A cysteine sat in a loop at one edge of the site, its backbone open to hydrogen bonds, beside a helix that displayed leucine and methionine. This surface belonged to our target, a DUF4189 domain-containing protein from Stenotrophomonas, and facing it was a 68-residue minibinder. Every structure and outcome here came from computation, so the binding described is predicted and was not assayed.

The target sequence, possibly one domain of the protein: MNWKHAVSLALLLPVSSAASAASAITYDKDGRYGYSMNQSSLTTAMQQSLHYCAARSRNCGQSASTTSEGYSAIATGTIALGFALGEKTADAAQRKAERMCRERANDCTLALLWREIPPRHIEPPQLPGTPAPAPAMTPALMPTPASRTDQPG

The starting binder: GEEEMEKEMDKEHKDIIKNGMKKSKKNKLKEYMKEQIKKGKKDELILVMFKLNQKYDGKFQEIFLEFL

The predicted pose of the binder on its target:
Amino acid sequence: MNWKHAVSLALLLPVSSAASAASAITYDKDGRYGYSMNQSSLTTAMQQSLHYCAARSRNCGQSASTTSEGYSAIATGTIALGFALGEKTADAAQRKAERMCRERANDCTLALLWREIPPRHIEPPQLPGTPAPAPAMTPALMPTPASRTDQPG
Amino acid sequence: GEEEMEKEMDKEHKDIIKNGMKKSKKNKLKEYMKEQIKKGKKDELILVMFKLNQKYDGKFQEIFLEFL
Repeated sequence: MNWKHAVSLALLLPVSSAASAASAITYDKDGRYGYSMNQSSLTTAMQQSLHYCAARSRNCGQSASTTSEGYSAIATGTIALGFALGEKTADAAQRKAERMCRERANDCTLALLWREIPPRHIEPPQLPGTPAPAPAMTPALMPTPASRTDQPG
Repeated sequence: GEEEMEKEMDKEHKDIIKNGMKKSKKNKLKEYMKEQIKKGKKDELILVMFKLNQKYDGKFQEIFLEFL
């Protein structure tokens, strides 16, 4: 049923999948990871996160995801990763991500912090071009080779 | 947890995916996946694939990327 690029574009126009907005992270045991934010569905978010993780690792077996509104964060250090998804406040997300990362390294810093868009509350008026939490766009440097630990510091 | 996750995993999906790692069975895995998607079970299949991949430390990620 993809007879129309407009069908894919309809995903852009109507937020018919807005009720399923989701974020995910997929990672290996050495802290290499990929993530996705505010995707159209839980499984889309999971697939995207695996795709990005696989660019850095052949052992992307661990994952987490959320469809909850709130805040999510990723912290990184030397061979270390911490995250929190769908926390009630940005501060809670940051603290949990940094604490998780500090279980394995002492040089952990916040790499990303973003707002989770509520699944059922994402209306077209709320999509006036800002739902992409571009602020964490320290280009994720996810595509860059040293992305895991070098981003924040 | 892990035993409960394995209990919830469809063993049929797990066995088919593990056999799909064999080169001679890859076409059958492709057809199985297509059938499940046509039956509206795409999300269920994806969740099972992630659970299987987690159980085996990511060893199935390349196969999953071919179908996702």

The binder began by using mainly its third and fourth helices. Its D43, I46, L47, F50, L65 and L68 lay along the target's helix, from T43 to H51, while its N53 and Q61 hydrogen-bonded to the backbone of that cysteine, C60. Each variant was made from the best design so far, which we'll call the parent. Mutations always refer to the binder.

## Variant 1: positions 50 and 64

F50->L in helix 3 and F64->Y in helix 4 gave a much poorer predicted binder. The parent's F50 had rested against target M46, L50 and S63, while F64 only grazed target L50. The variant had no reliable pose. Leucine may have been too small for that greasy patch, though the hydroxyl added at 64 could also have mattered.

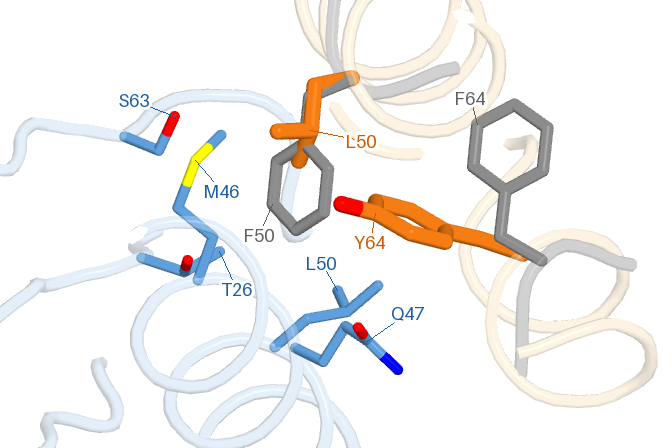
F50->L and F64->Y are laid onto the parent's pose near target M46, L50 and S63, with old side chains gray, new ones orange and target residues blue. Dashes in these pictures mark polar contacts in a single prediction; only those that persist from model to model count as bonds in the text.

## Variant 2: positions 47, 50 and 61

Together, L47->V, F50->L and Q61->T were computed to be strongly unfavorable. Binder L47 had covered target T43 and M46, and Q61 had reached from helix 4 to the backbone of target S57 and C60. All three side chains shrank, and the binder could not be placed with confidence, leaving the blame undivided.

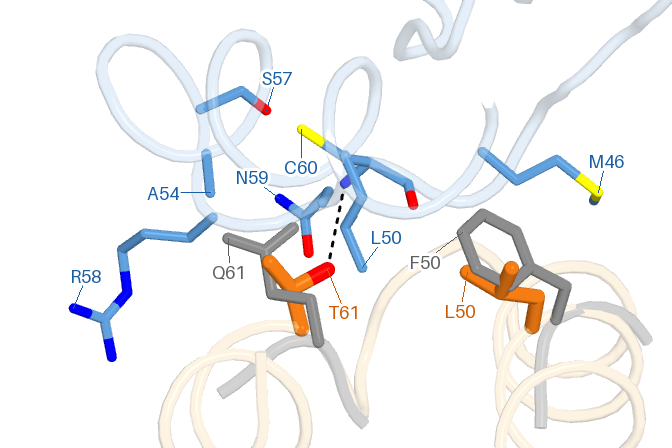
Q61->T and F50->L appear with target M46, L50, S57 and C60.

## Variant 3: positions 54, 58 and 61

With Q54->Y, G58->H and Q61->W, we got a far poorer predicted binder. Binder Q54, in helix 3, and G58, in the following turn, had only brushed the target's loop around G61, whereas Q61 fitted against target A54, R58 and C60. No dependable pose emerged. Perhaps the loop had no room for so many rings, or the binder's turn needed its flexible glycine.

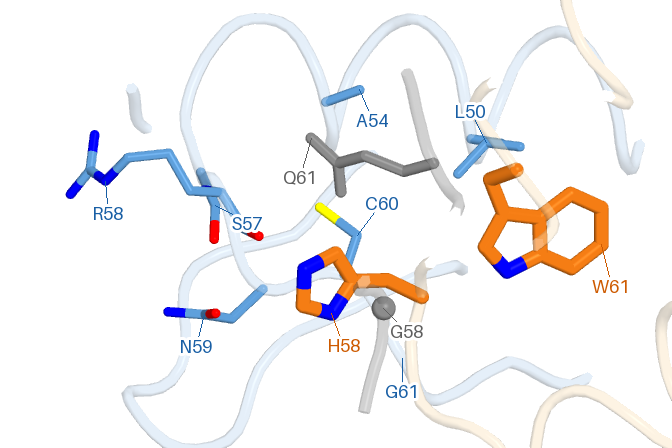
Q61->W and G58->H sit beside target A54 and the loop from S57 to G61.

## Variant 4: positions 42, 47 and 50

K42->L, L47->I and F50->W, all in helix 3, were computed to be highly unfavorable. Binder K42 had hardly met target Q47, but L47 and F50 had shared target M46. Again the pose was uncertain. With both a smaller and a larger residue at 50 faring badly, phenylalanine looked like a close fit, although neither change had come alone.

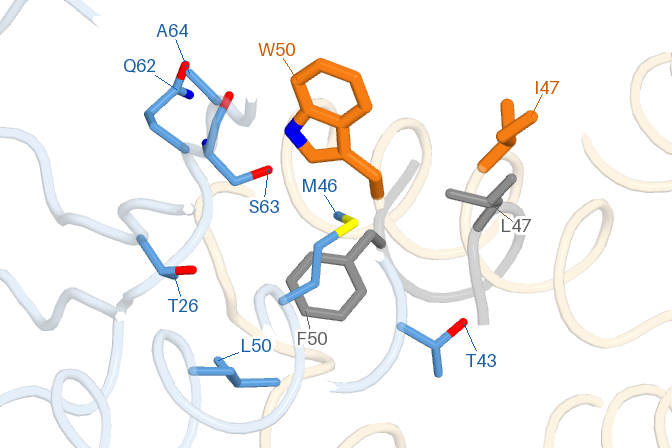
F50->W and L47->I are shown with target T43, M46, L50 and S63.

## Variant 5: positions 46 and 54

The helix 3 pair I46->S and Q54->V made a much poorer predicted binder. Binder I46 had leaned on target T43 and Q47, while Q54 was peripheral. The model found no convincing arrangement. Serine offers little nonpolar surface, a plausible cause, but valine, a weak helix former, may have contributed.

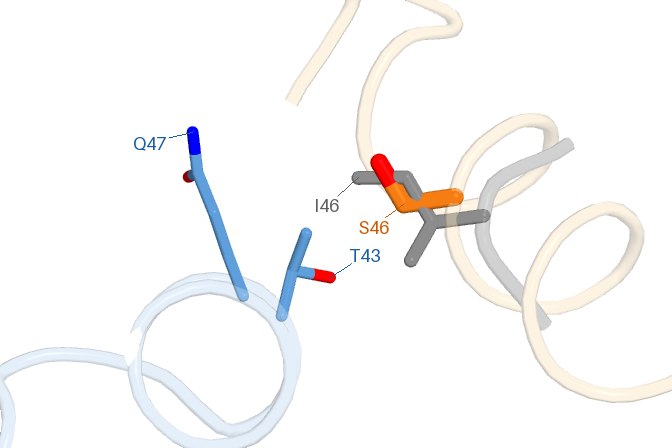
I46->S is drawn beside target T43 and Q47.

## Variant 6: positions 19, 23 and 63

N19->S, K23->E and I63->V, in helices 1, 2 and 4, were computed to be favorable. None of these positions held a steady contact with the target before or after, so the contacts did not explain the gain. An effect on the binder's own fold or charge was possible. This became the parent.

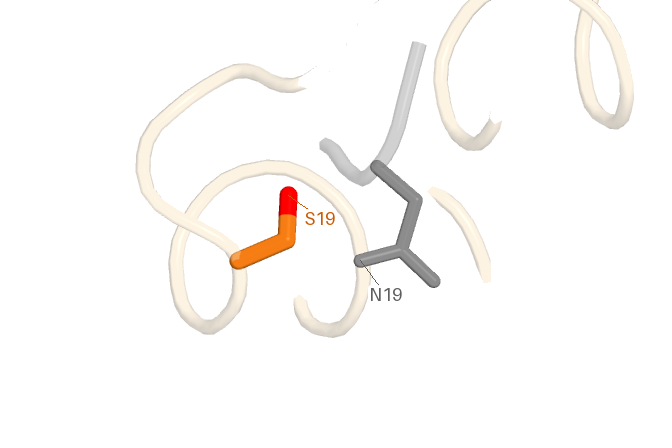
N19->S is shown with the old binder laid onto the new pose, and no target residue near enough to draw.

## Variant 7: positions 13 and 67

H13->I in helix 1 and F67->V in helix 4 produced a far better predicted binder. Both positions stayed off the interface, yet contacts shifted elsewhere. Binder E62 gained a salt bridge to target R58, while I46 let go of target Q47 and L65 of target A54. I would infer that the binder's helices had settled differently. Both mutations were carried forward.

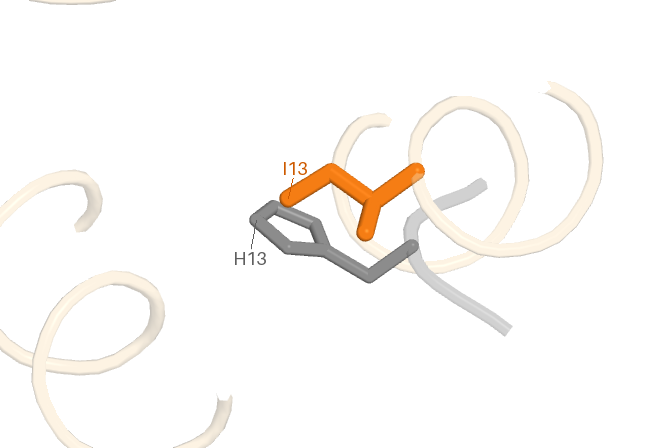
H13->I appears with no target residue close enough to draw.

## Variant 8: positions 57 and 65

Combining D57->Y and L65->A was computed to be very unfavorable. In the loop between helices 3 and 4, the parent's D57 had formed a salt bridge with target K29; the uncharged tyrosine merely skimmed target N59 and G61. On helix 4, L65 had covered target L50 and H51, which alanine no longer reached. Either loss could have been costly.

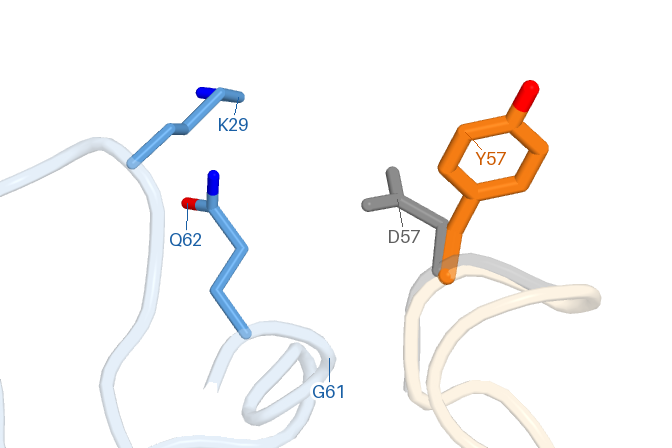
D57->Y is shown among target K29, G61 and Q62.

## Variant 9: positions 50, 62 and 68

A much poorer predicted binder came from F50->L, E62->F and L68->A. These removed the ring over target M46 and L50, the charge paired with target R58, and the terminal leucine lying on target Q47. No trustworthy pose remained. Leucine at 50 had now accompanied that result with different partners each time, strengthening the case for phenylalanine.

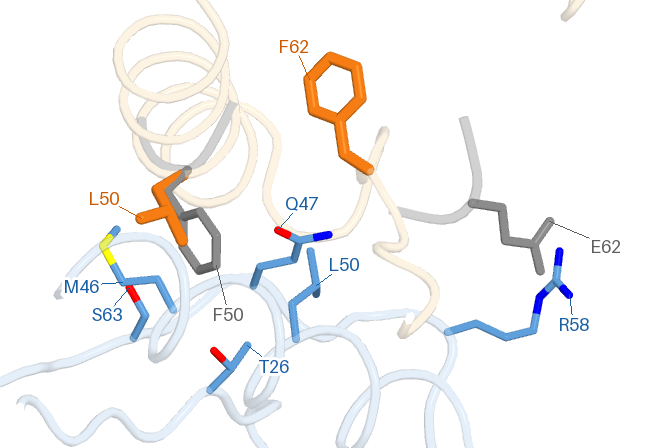
F50->L and E62->F are laid onto the parent's pose near target M46, L50 and R58.

## Variant 10: positions 1, 21 and 67

G1->S and M21->N, both in loops, together with the reversal V67->F, were computed to be unfavorable. None touched the target steadily in either design. Binder I46 regained target Q47, L65 regained target A54, and L68 picked up target L50, so added contact did not guarantee improvement. The result hinted that valine suited position 67, without isolating it.

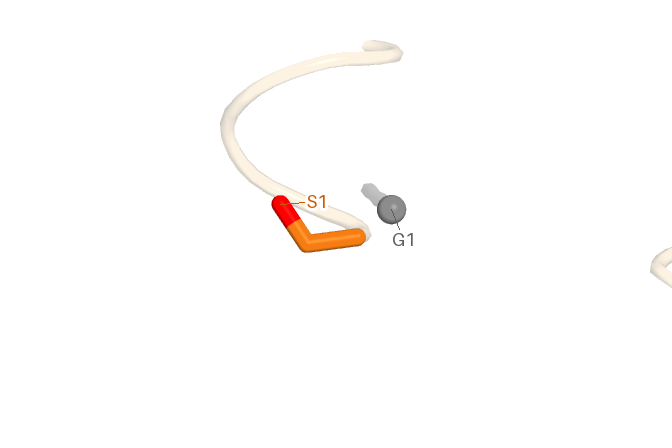
G1->S is drawn with no target residue in range.

## Variant 11: positions 43 and 53

D43->E and N53->F, on helix 3, yielded a far poorer predicted binder. The longer glutamate still touched target T43 but lost aspartate's hydrogen bond to it. Phenylalanine spread over target L50, C60 and G61, giving up asparagine's bond to the C60 backbone. Short polar side chains apparently suited these spots better than extra bulk did.

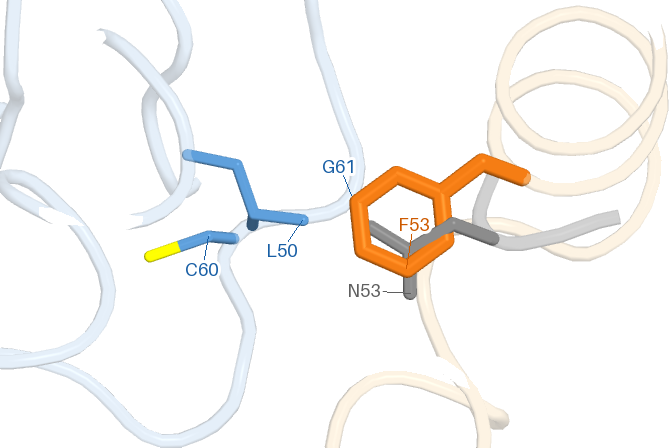
N53->F is shown against target L50, C60 and G61.

## Variant 12: positions 46 and 57

Two phenylalanines, I46->F and D57->F, were computed to be strongly unfavorable. Binder F46 kept target T43 and added Q47, but its neighbors D43 and L47 lost their packing on T43, as though the ring had crowded them out. Binder F57 gave up the salt bridge to target K29 for a glancing touch on N59 and G61, much as tyrosine had.

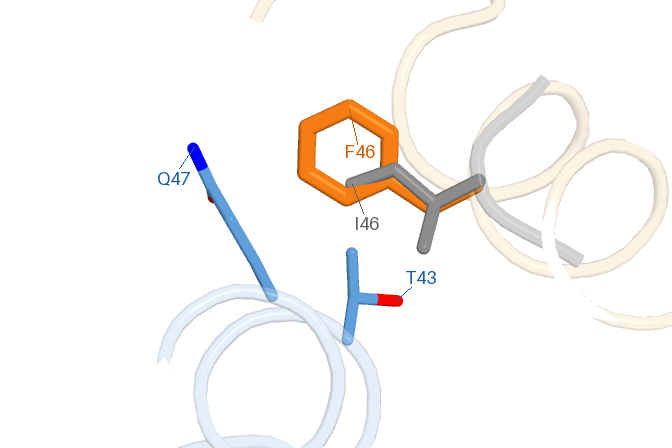
I46->F appears next to target T43 and Q47.

## Variant 13: positions 47 and 49

L47->Y with M49->I, both in helix 3, made a better predicted binder. Tyrosine retained leucine's contacts with target T43 and M46 and extended to L42, while position 49 stayed clear of the target. Binder I46 also gained target M46, and the backbone of D57 hydrogen-bonded to target N59. Broader nonpolar coverage might have helped, but so might an indirect effect of I49. Both went into the new parent.

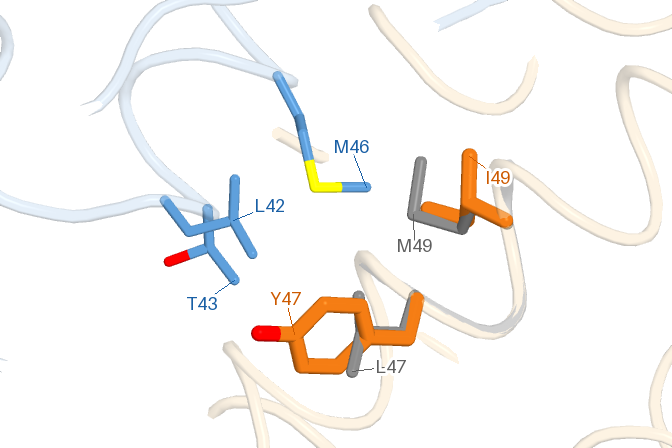
L47->Y and M49->I are shown near target L42, T43 and M46, with the old binder laid onto the new pose.

## Variant 14: positions 47 and 53

The reversal Y47->L, paired with N53->H, was computed to be highly unfavorable. Leucine fell short of target L42, and the new contacts of binder I46 and D57 disappeared. Histidine preserved the hydrogen bond to the target's C60 backbone while pressing on L50, C60 and G61, as phenylalanine had. That bond alone was evidently not enough, and a ring at 53 may have been too bulky.

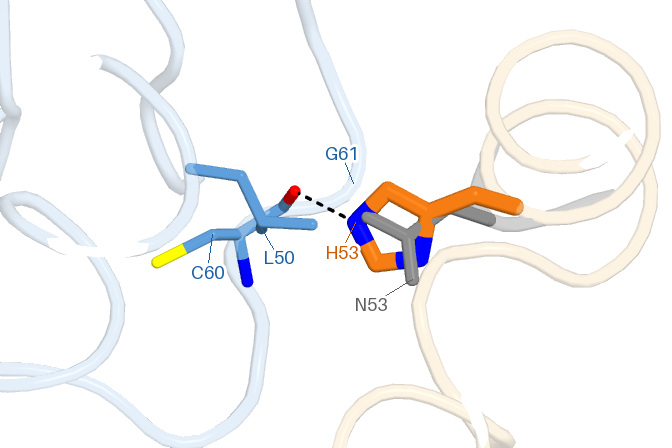
N53->H is drawn with target L50, C60 and G61.

## Variant 15: positions 47, 57 and 68

Y47->Q, D57->H and L68->H left us with a much poorer predicted binder. The polar glutamine scarcely touched target L42 and M46, where tyrosine had packed. Histidine at 57 lost the backbone bond to target N59, and histidine at 68 lost both packing and a backbone bond with target Q47. The interface loosened in several places, so no single cause stood out.

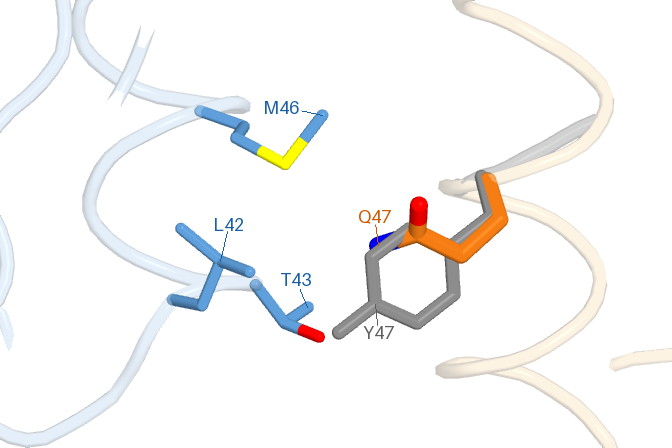
Y47->Q is shown facing target L42, T43 and M46.

## Variant 16: positions 12, 13 and 47

E12->L, I13->T and Y47->L gave a comparable predicted binder, and the parent stayed. The helix 1 positions remained away from the target. Leucine at 47 held target T43 and M46 without L42, and binder I46 traded target M46 for Q47. Unless the mutations offset one another, neither Y47 nor I13 was essential, which cast more suspicion on N53->H in variant 14.

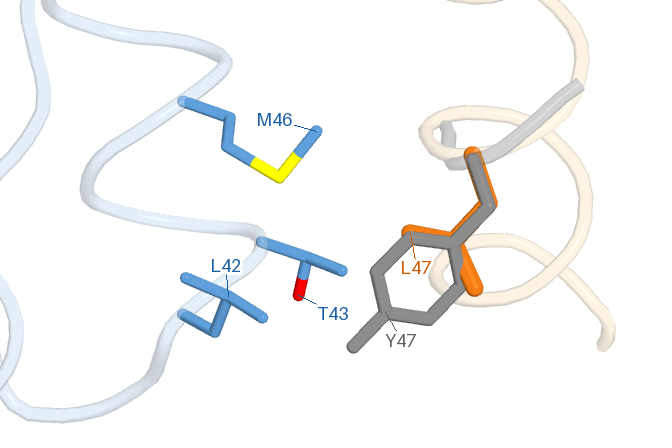
Y47->L appears with target L42, T43 and M46.

## Variant 17: positions 47, 61 and 62

Y47->L, Q61->A and E62->L were computed to be about neutral, so the parent was kept. Leucine at 47 again gave up target L42. Alanine surrendered glutamine's bonds to the backbone of target S57 and C60 and packed on target L50 instead. Binder E62 had by now only grazed target R58, and its replacement grazed A54. A hydrogen bond from binder D57 to target N59 appeared and may have compensated. Well connected as it looked, Q61 seemed replaceable here.

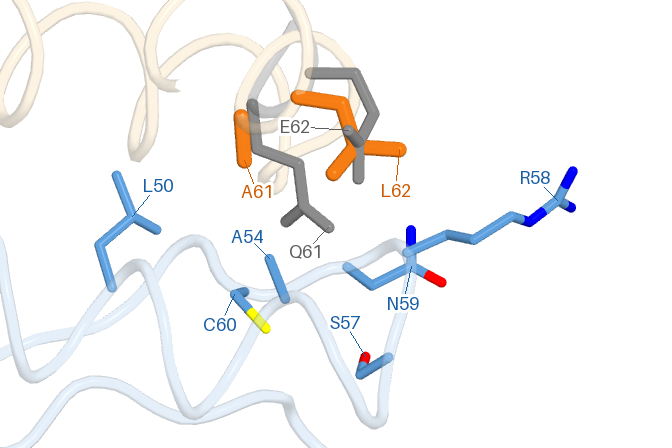
Q61->A and E62->L are shown near target L50, A54, R58 and C60.

## Variant 18: positions 43, 57 and 68

D43->Y, D57->N and L68->N resulted in a far poorer predicted binder. Tyrosine at 43 touched target T43 without the hydrogen bond, and nearby Y47 lost its packing on target L42, T43 and M46. Asparagine at 57, shaped like aspartate but uncharged, lost the backbone bond to target N59. At 68, the backbone bond to target Q47 survived but the packing did not. Any of these could have mattered.

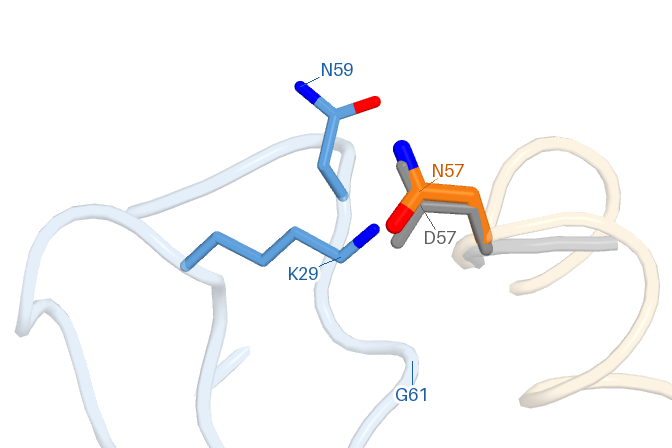
D57->N is drawn among target K29, N59 and G61.

## What this target asked for

The best design was variant 13, a far better predicted binder than the start, with a confidently modelled interface. It carried H13->I, N19->S, K23->E, L47->Y, M49->I, I63->V and F67->V.

Its sequence: GEEEMEKEMDKEIKDIIKSGMKESKKNKLKEYMKEQIKKGKKDELIYVIFKLNQKYDGKFQEVFLEVL

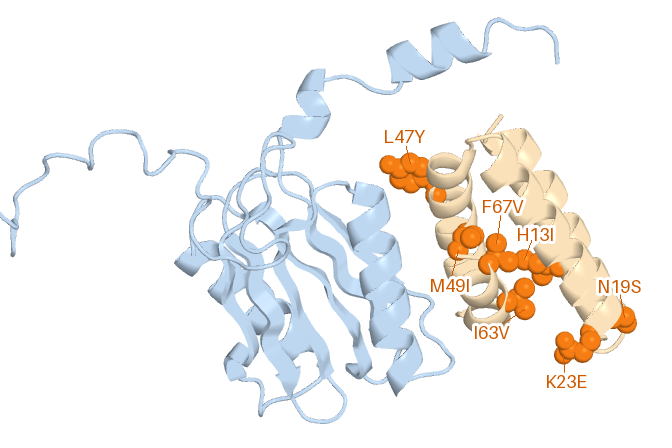
The final complex is shown with the target pale blue, the binder pale orange and the side chains changed from the start as orange spheres.

Of those mutations, only L47->Y lay in the interface, so the rest of the binder deserved attention too. Because mutations always came in groups, the lessons for individual positions remain inferences.

The predictions favored a nonpolar strip against the target's helix: binder F50 over target M46, L50 and S63, I46 over T43 and M46, and tyrosine or leucine at 47 beside it. Leucines at binder 65 and 68 continued the strip across target L50, H51 and Q47. At the edges, they favored short polar side chains, with binder D43 bonding to target T43, N53 to the C60 backbone, and an acidic D57 near target K29 and N59. Position 61 accepted glutamine or, with accompanying changes, alanine.

The predictions argued against resizing F50, putting small or polar residues into the nonpolar strip, replacing either aspartate, and crowding rings into binder positions 43, 46 or 53, or against the loop around the target's C60.